The target is a putative Se/S carrier protein-like domain-containing protein from Bacillota.

Target sequence: MATEDCVIIFPNITYAMKFERKIKETNISVKMIPVPRSISSSCGVCGKFDCANETEIEKLCQEADVRHDGIYRVYKEK

Starting antibody Fv, numbered sequentially along each chain: VH: EVQLLESGGGLVQPGGSLRLSCAASGFDIEYADMMWVRQAPGKGLEWVSGINGEGDSTVYADSVKGRFTISRDNSKNTLYLQMNSLRAEDTAVYYCAYKSIGRSPRSGFDIWGQGTMVTVSS VL: DIQMTQSPSTLSASVGDRVTITCRASQSIFIYLAWYQQKPGKAPKLLIYKASNLQSGVPSRFSGSGSGTEFTLTISSLQPDDFATYYCQQNSDGYTFGQGTKVEIK

A model of the two together, with the target as the first chain:
Amino acid sequence: MATEDCVIIFPNITYAMKFERKIKETNISVKMIPVPRSISSSCGVCGKFDCANETEIEKLCQEADVRHDGIYRVYKEK
Amino acid sequence: EVQLLESGGGLVQPGGSLRLSCAASGFDIEYADMMWVRQAPGKGLEWVSGINGEGDSTVYADSVKGRFTISRDNSKNTLYLQMNSLRAEDTAVYYCAYKSIGRSPRSGFDIWGQGTMVTVSS
Amino acid sequence: DIQMTQSPSTLSASVGDRVTITCRASQSIFIYLAWYQQKPGKAPKLLIYKASNLQSGVPSRFSGSGSGTEFTLTISSLQPDDFATYYCQQNSDGYTFGQGTKVEIK
């Protein structure tokens, strides 16, 4: 099955860094990358992850008070 | 620039069949999460069926399982709803709806068609 | 199918009132709830997705909250354009709607 990649974007670098710290306490694979050009974001860094983890990512943000500006699907083949 | 246009509605007798079409423009239907929703005259919205992007995973409301089939034809950029064994209770305006490309999997549906009327009457 | 129950079914209000509509799911849907506005003869319009995210172009007087099984749509100060029927929809397993809440002018 083709994978769907998702990115989570943030209002500023402070929340991106908070997210990175909190995600490292989990087993969820997330790569911090530059925001894709197709997405408008206040912060130039986003977290890329498998969309199957969307619910776990949203729960982590809710529980840890990590503010974010949304999750977006990105379709590509490596 | 994204548009949806439903067609194929009309008058049909109970037990009959009808195929609705939803022509898409401004996006490739192959990667789209889409659904059919109906609304009987003077009544609320009722979800009918959905189809997810890659993999063509389909889901149906209990009220239509076994009678309706959702499908798409990527070459025509068109979503279909095949309706069989129609009943008076299926009389409604049928809408198709689309979740814009780039939205996360469980976001809402932001693009809707105008609807097509299906009347099931003897 | 997950059942969605809205309350109230009908609400009479005046311009400027704070309006609150609730939606309950028959099982947990986490935050996967959308709110739609519909006017007679028109297709529904998305207002809120994932419980609390405001759709682009929707006025900031609309807000949503909730998680699990209980959700709320709030209009902070009702405007003439807001007299319509409102629907919640779960996006967790299928896409079932609540029965609708009609907001009428008093």

All structures and binding outcomes described here are computed predictions, and none has been measured in an experiment.

The first variant mutates heavy-chain serine 104 to aspartate. The serine hydrogen-bonds to target Glu54 and rests against Ile71. The mutation is predicted to impair binding, so the starting design remains the parent, the design on which further mutations are made. The variant cannot be placed reliably on the target, though repulsion between aspartate and target Glu54 is a plausible cause.

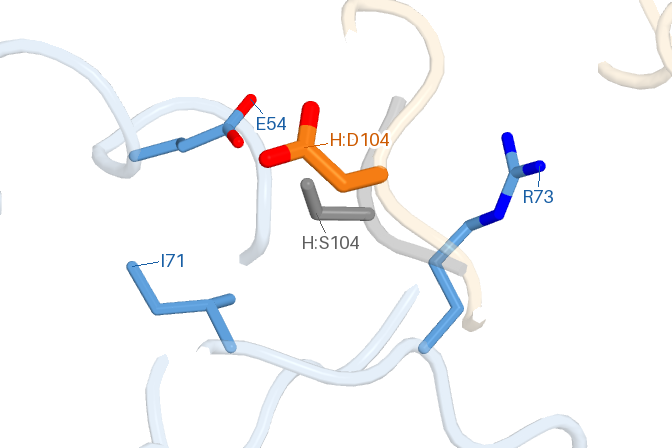
Heavy-chain serine 104 to aspartate, overlaid on the parent's pose, with the old side chain gray, the new one orange and target Glu54, Ile71 and Arg73 blue. Dashes in these pictures mark polar contacts in a single prediction; a bond that most other predictions lack is treated as absent in the text.

The next variant combines heavy-chain proline 105 to aspartate with light-chain phenylalanine 30 to tryptophan. The proline contacts target Cys51, Glu54 and Arg73, while the phenylalanine lies on the target helix at Thr55, Glu58 and Lys59. The pair scores below the parent and is dropped. No dependable pose emerges, and the effects of added charge and added bulk cannot be separated.

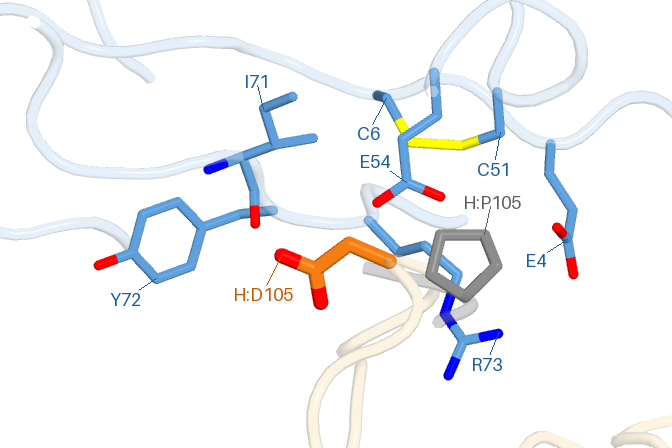
Heavy-chain proline 105 to aspartate, overlaid on the parent's pose near target Cys51, Glu54, Ile71 and Arg73.

Heavy-chain proline 105 to threonine alters the same contact with target Cys51, Glu54 and Arg73. This variant comes out ahead in the prediction and becomes the parent. Thr105 hydrogen-bonds to target Glu54, lies along the strand from Ile71 to Arg73, and forms a backbone hydrogen bond with Ile71. Proline has neither a hydroxyl nor a backbone NH, and gaining these donors probably outweighs the bonds that target Glu54 loses with heavy-chain Ser104 and light-chain Lys50.

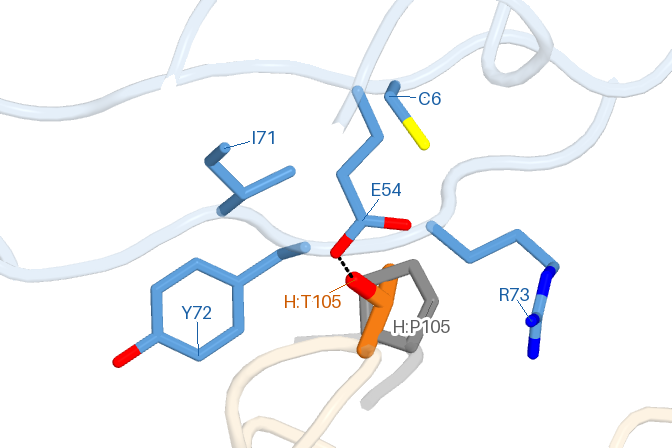
Heavy-chain proline 105 to threonine, with the earlier binder overlaid on the new pose beside target Glu54, Ile71, Tyr72 and Arg73.

Two heavy-chain mutations follow together, tyrosine 31 to histidine and glycine 55 to glutamine. The tyrosine touches target Tyr75, and the glycine has no consistent partner. The variant scores level with the parent and is not kept. His31 still meets target Tyr75, and Gln55 only grazes target Ala2 and Glu4. Heavy-chain Thr105 loses its hold on target Ile71, and heavy-chain Arg106 its packing against target Glu54, without an evident net cost.

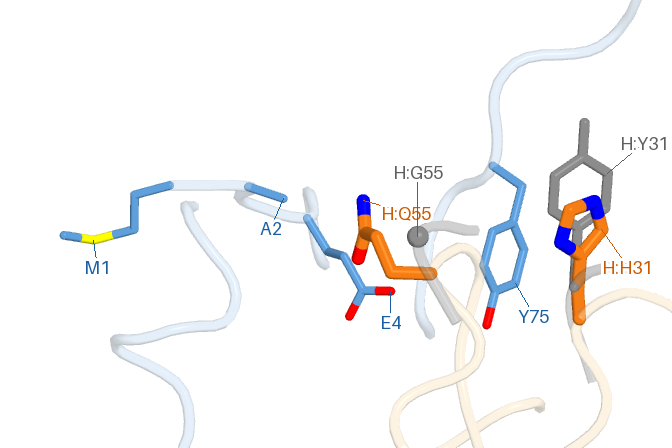
Heavy-chain tyrosine 31 to histidine and glycine 55 to glutamine, with target Met1, Ala2, Glu4 and Tyr75.

Heavy-chain glutamate 54 to methionine replaces another residue that leans on target Tyr75. Predicted binding is essentially unchanged, and the glutamate stays. The methionine contacts target Glu4 instead, apparently an even exchange.

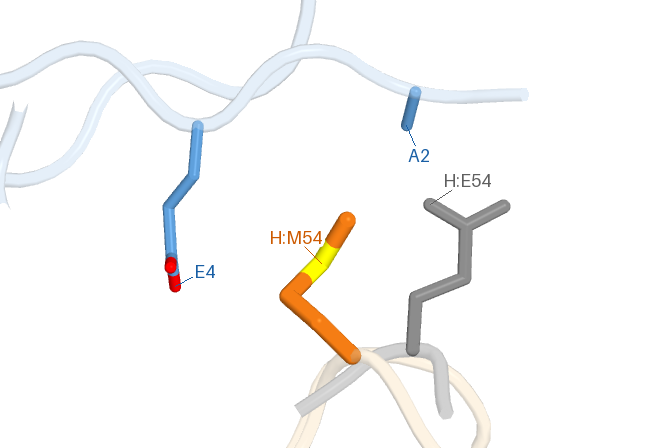
Heavy-chain glutamate 54 to methionine, with the parent overlaid on the new pose near target Ala2 and Glu4.

Heavy-chain threonine 105 to isoleucine is paired with light-chain tyrosine 32 to phenylalanine. The threonine hydrogen-bonds to target Glu54 and Ile71, and the tyrosine to target Thr55. In the prediction this variant comes out behind, and the parent stands. Its position on the target is uncertain. Each mutation removes a hydroxyl, so lost hydrogen bonds are a likely explanation, but neither can be singled out.

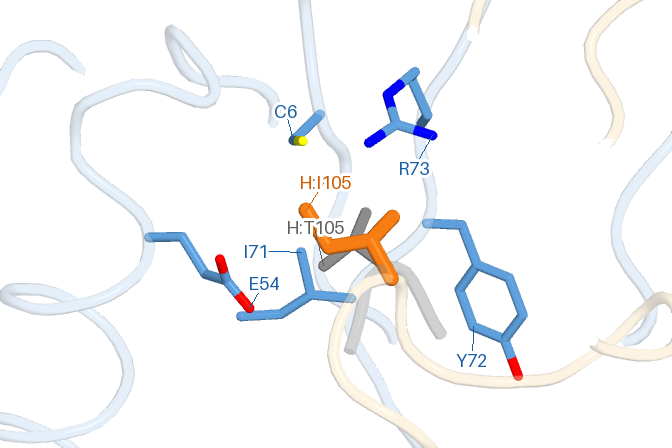
Heavy-chain threonine 105 to isoleucine, with target Cys6, Glu54, Ile71, Tyr72 and Arg73.

Heavy-chain serine 104 to leucine changes a residue that now only brushes target Gly70, Ile71 and Tyr72. The variant scores far above the parent and replaces it. Leu104 settles against target Gly70 and Tyr72, and light-chain Ile31 regains contact with target Glu58. Glycine leaves room beside the tyrosine ring, and leucine probably covers this nonpolar patch as the small, polar serine cannot.

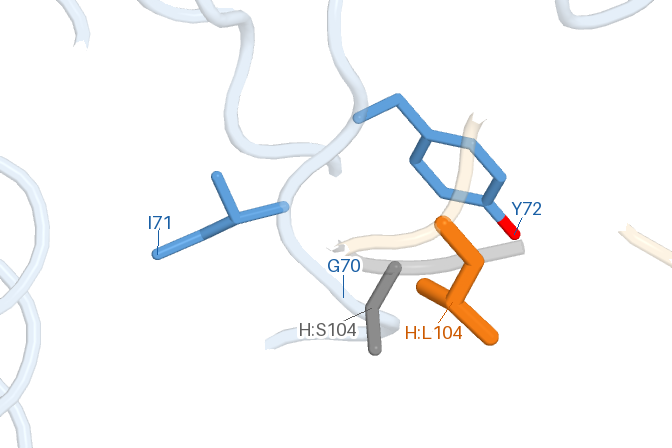
Heavy-chain serine 104 to leucine, with target Gly70, Ile71 and Tyr72.

Another variant carries heavy-chain tyrosine 31 to leucine and light-chain phenylalanine 30 to methionine. The tyrosine sits against target Tyr75, and the phenylalanine spans target Thr55, Glu58, Lys59 and Gln62. Together the mutations are predicted to impair binding severely, and neither is retained. Leu31 scarcely reaches target Tyr75, and Met30 misses target Gln62. Heavy-chain Glu54 also leaves target Tyr75, while light-chain Tyr32 trades its hydrogen bond to target Thr55 for contact with Glu58. Losing either flat ring may loosen the fit.

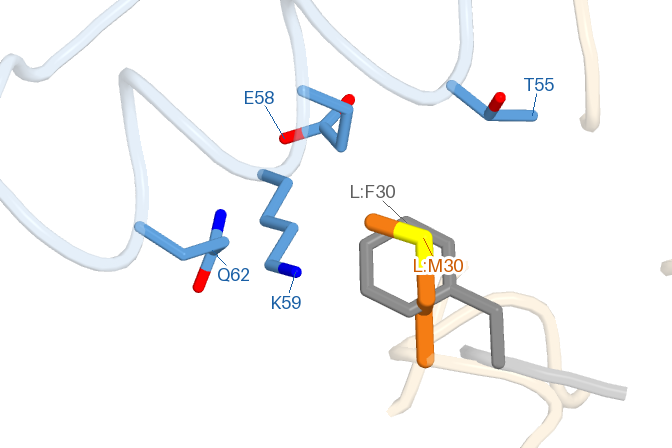
Light-chain phenylalanine 30 to methionine, with target Thr55, Glu58, Lys59 and Gln62.

Light-chain phenylalanine 30 to methionine, on that same helix, next accompanies heavy-chain arginine 106 to tryptophan. The arginine forms a salt bridge with target Glu54. This combination scores far below the parent and is discarded. There is no trustworthy pose to inspect. Tryptophan cannot supply the salt bridge, but methionine is common to this variant and the previous one, so either mutation could be responsible.

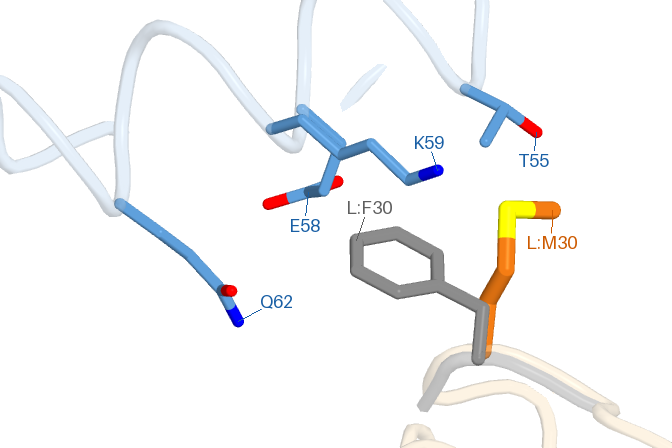
Light-chain phenylalanine 30 to methionine, overlaid on the parent's pose beside target Thr55, Glu58, Lys59 and Gln62.

Heavy-chain glycine 102 to proline affects a CDR-H3 residue in marginal contact with target Arg73. It is predicted to improve binding and is carried forward. Pro102 merely skims target Tyr72, so contacts do not explain the gain. Proline may instead stiffen the loop in a shape that suits the target strand.

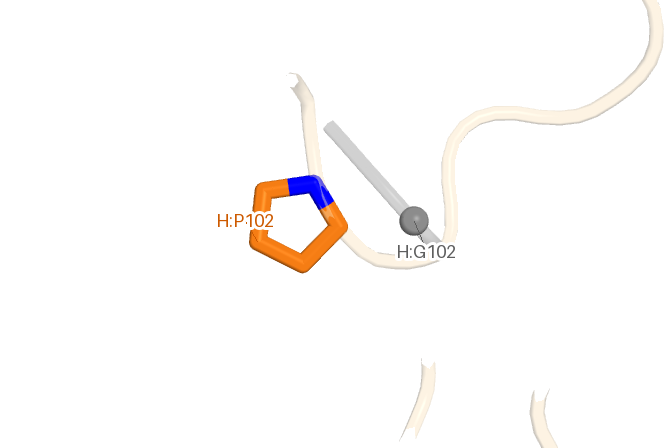
Heavy-chain glycine 102 to proline, with no target residue near enough to be drawn.

Heavy-chain arginine 103 to leucine replaces a residue that touches target Ile39, Tyr72, Arg73 and Tyr75 and shares a backbone hydrogen bond with Arg73. The prediction is about even, and the parent is kept. Leu103 preserves the backbone bond but packs only against target Tyr75, to which heavy-chain Glu54 gains a hydrogen bond. The arginine's wider reach seems to bring little net benefit.

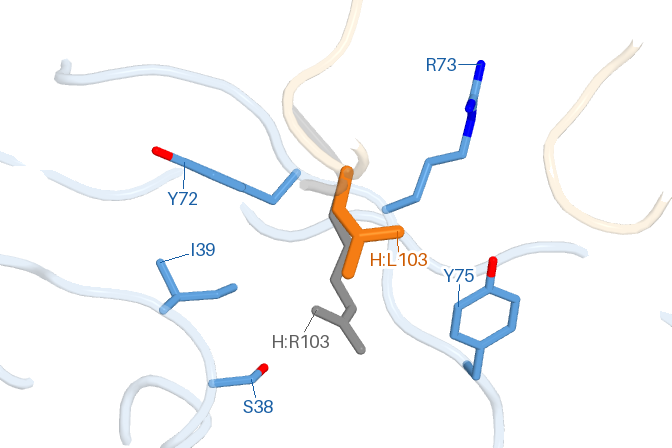
Heavy-chain arginine 103 to leucine, with target Ile39, Tyr72, Arg73 and Tyr75.

Heavy-chain threonine 105 to phenylalanine alters the residue that hydrogen-bonds to target Glu54 and to the backbone of Ile71. The variant comes out behind in the prediction, so threonine remains. Phe105 keeps the backbone pairing and additionally reaches target Cys6 and Cys51, but the side-chain hydrogen bonds disappear. Elsewhere, light-chain Tyr32 gains a hydrogen bond to target Glu54, and heavy-chain Arg103 leaves target Ile39. Broader packing apparently does not make up for the hydroxyl.

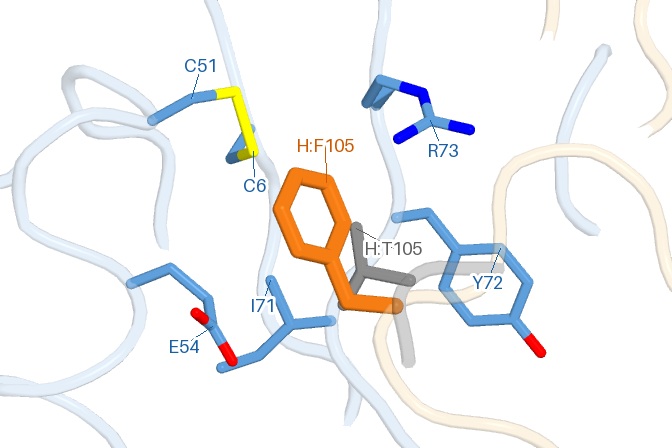
Heavy-chain threonine 105 to phenylalanine, with target Cys6, Cys51, Glu54 and Ile71 to Arg73.

Heavy-chain leucine 104 to phenylalanine changes the side chain covering target Gly70 and Tyr72. It scores far below the parent and is not adopted. The ring touches the same two residues, so the contacts alone give no explanation. A larger, rigid side chain may fit this patch less closely.

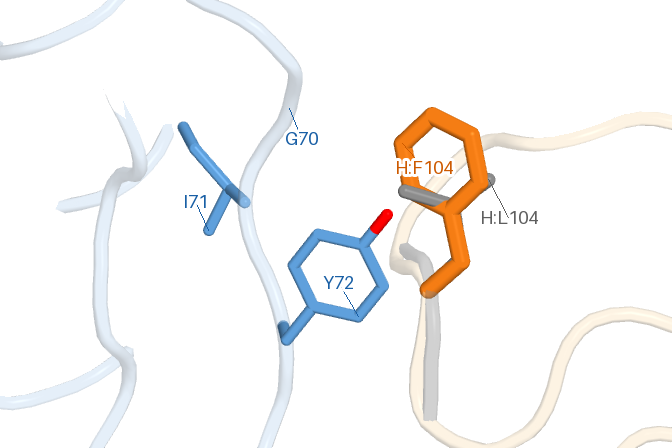
Heavy-chain leucine 104 to phenylalanine, with target Gly70, Ile71 and Tyr72.

Heavy-chain leucine 104 to isoleucine places an isomer at that same contact with target Gly70 and Tyr72. The mutation is predicted to impair binding greatly, and leucine is retained. Ile104 meets target Tyr72 but no longer Gly70, and light-chain Phe30 loses target Gln62. With size and hydrophobicity nearly unchanged, the position of the branch is the likely cause.

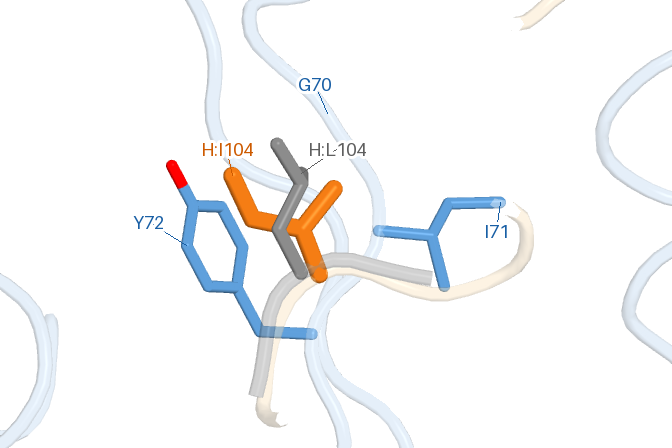
Heavy-chain leucine 104 to isoleucine, with target Gly70, Ile71 and Tyr72.

In the heavy chain, isoleucine 101 to valine is then combined with leucine 104 to tryptophan. The isoleucine lightly touches target Tyr72, while the leucine covers both Gly70 and Tyr72. The prediction puts this variant far behind, leaving the parent in place. Val101 has no stable contact, and Trp104 lies on target Gly70 and Ile71, so neither engages Tyr72. A poor fit at position 104 would agree with the single mutations there, although valine may contribute.

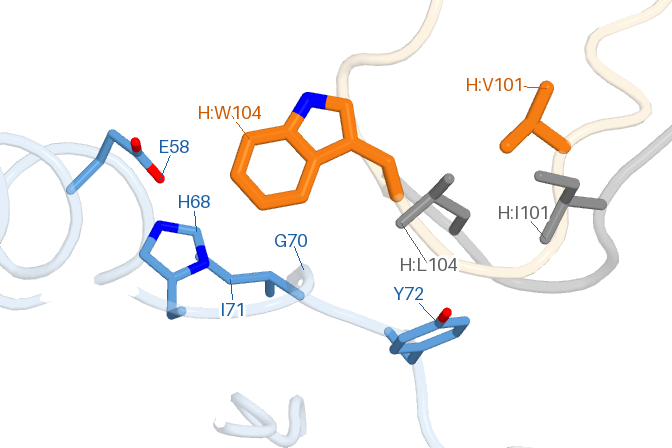
Heavy-chain isoleucine 101 to valine and leucine 104 to tryptophan, with target Glu58, His68 and Gly70 to Tyr72.

Heavy-chain tyrosine 31 to arginine comes with heavy-chain arginine 103 to glycine. Both original residues touch target Tyr75, and Arg103 also contacts target Ile39, Tyr72 and Arg73. The variant scores above the parent, and both mutations are carried forward. Arg31 maintains the contact with target Tyr75, while Gly103 keeps only the backbone hydrogen bond to target Arg73. This suggests that a side chain at 103 is dispensable, but the contacts do not explain the gain, and neither mutation can be credited alone.

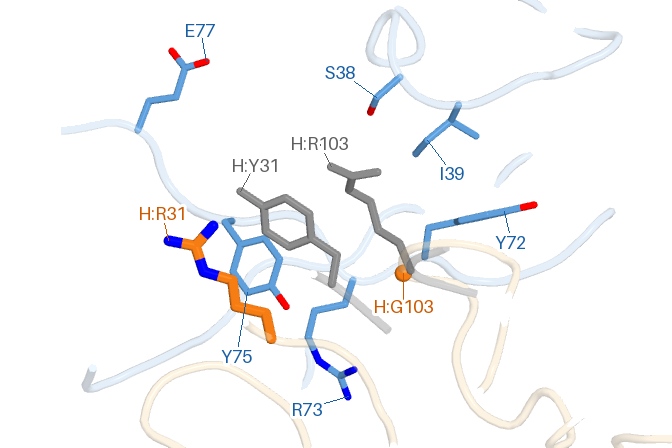
Heavy-chain tyrosine 31 to arginine and arginine 103 to glycine, with target Ile39, Tyr72, Arg73, Tyr75 and Glu77.

Heavy-chain isoleucine 101 to phenylalanine changes a residue that now rests against target Tyr72. It is predicted to impair binding, and isoleucine stays. Phe101 has the same partner, so the cause is unclear, though the ring may be harder for the loop to accommodate.

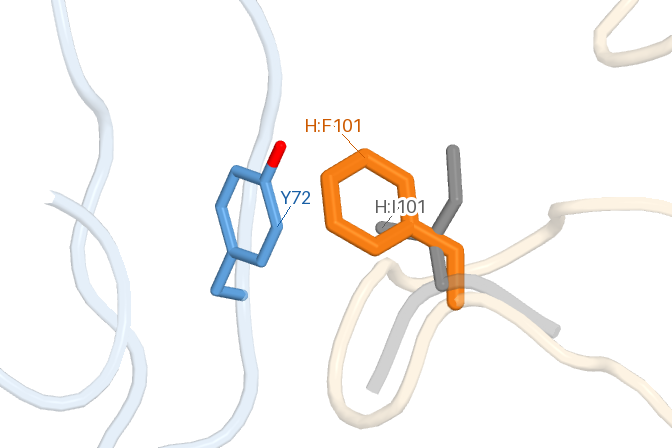
Heavy-chain isoleucine 101 to phenylalanine, with target Tyr72.

The best design carries five heavy-chain mutations: tyrosine 31 to arginine, glycine 102 to proline, arginine 103 to glycine, serine 104 to leucine and proline 105 to threonine. It comes out far ahead of the starting design in the prediction, and its interface is modelled with confidence.

Final sequence: VH: EVQLLESGGGLVQPGGSLRLSCAASGFDIERADMMWVRQAPGKGLEWVSGINGEGDSTVYADSVKGRFTISRDNSKNTLYLQMNSLRAEDTAVYYCAYKSIPGLTRSGFDIWGQGTMVTVSS VL: DIQMTQSPSTLSASVGDRVTITCRASQSIFIYLAWYQQKPGKAPKLLIYKASNLQSGVPSRFSGSGSGTEFTLTISSLQPDDFATYYCQQNSDGYTFGQGTKVEIK

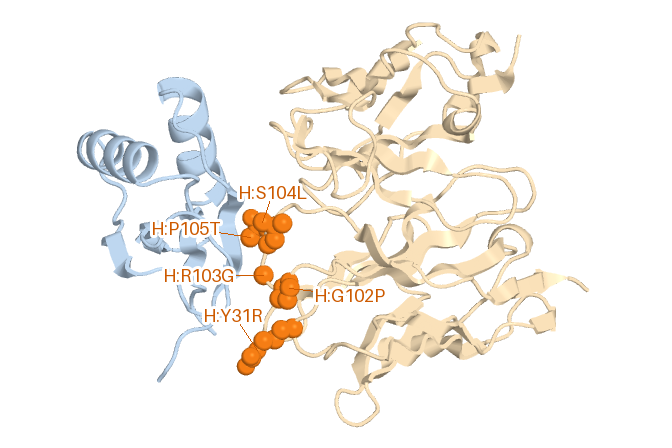
The final complex, with the target pale blue, the binder pale orange and side chains that differ from the start as orange spheres.

The predictions favor a binder whose CDR-H3 pairs with the target strand, through backbone hydrogen bonds from heavy-chain positions 103 and 105 to target Arg73 and Ile71. Heavy-chain position 104 calls specifically for leucine over target Gly70 and Tyr72, and position 105 for a small hydroxyl-bearing residue, threonine, that also bonds to target Glu54. In the same loop, isoleucine is preferred at 101 and proline at 102, while 103 appears to need no side chain.

Around this core, the favored design keeps salt bridges from heavy-chain Arg106 to target Glu54 and from light-chain Lys50 to target Glu58, the latter never varied. Light-chain Phe30 lays a ring on the target helix, and light-chain Tyr32 offers a hydroxyl to target Thr55. Heavy-chain positions 31 and 54, near target Tyr75, seem more tolerant.

In the heavy chain, the predictions disfavor aspartate, isoleucine or an aromatic ring at 104, and phenylalanine at 101 or 105. Replacing heavy-chain Arg106, light-chain Phe30 or light-chain Tyr32 also looks unfavorable, although that evidence comes only from paired mutations.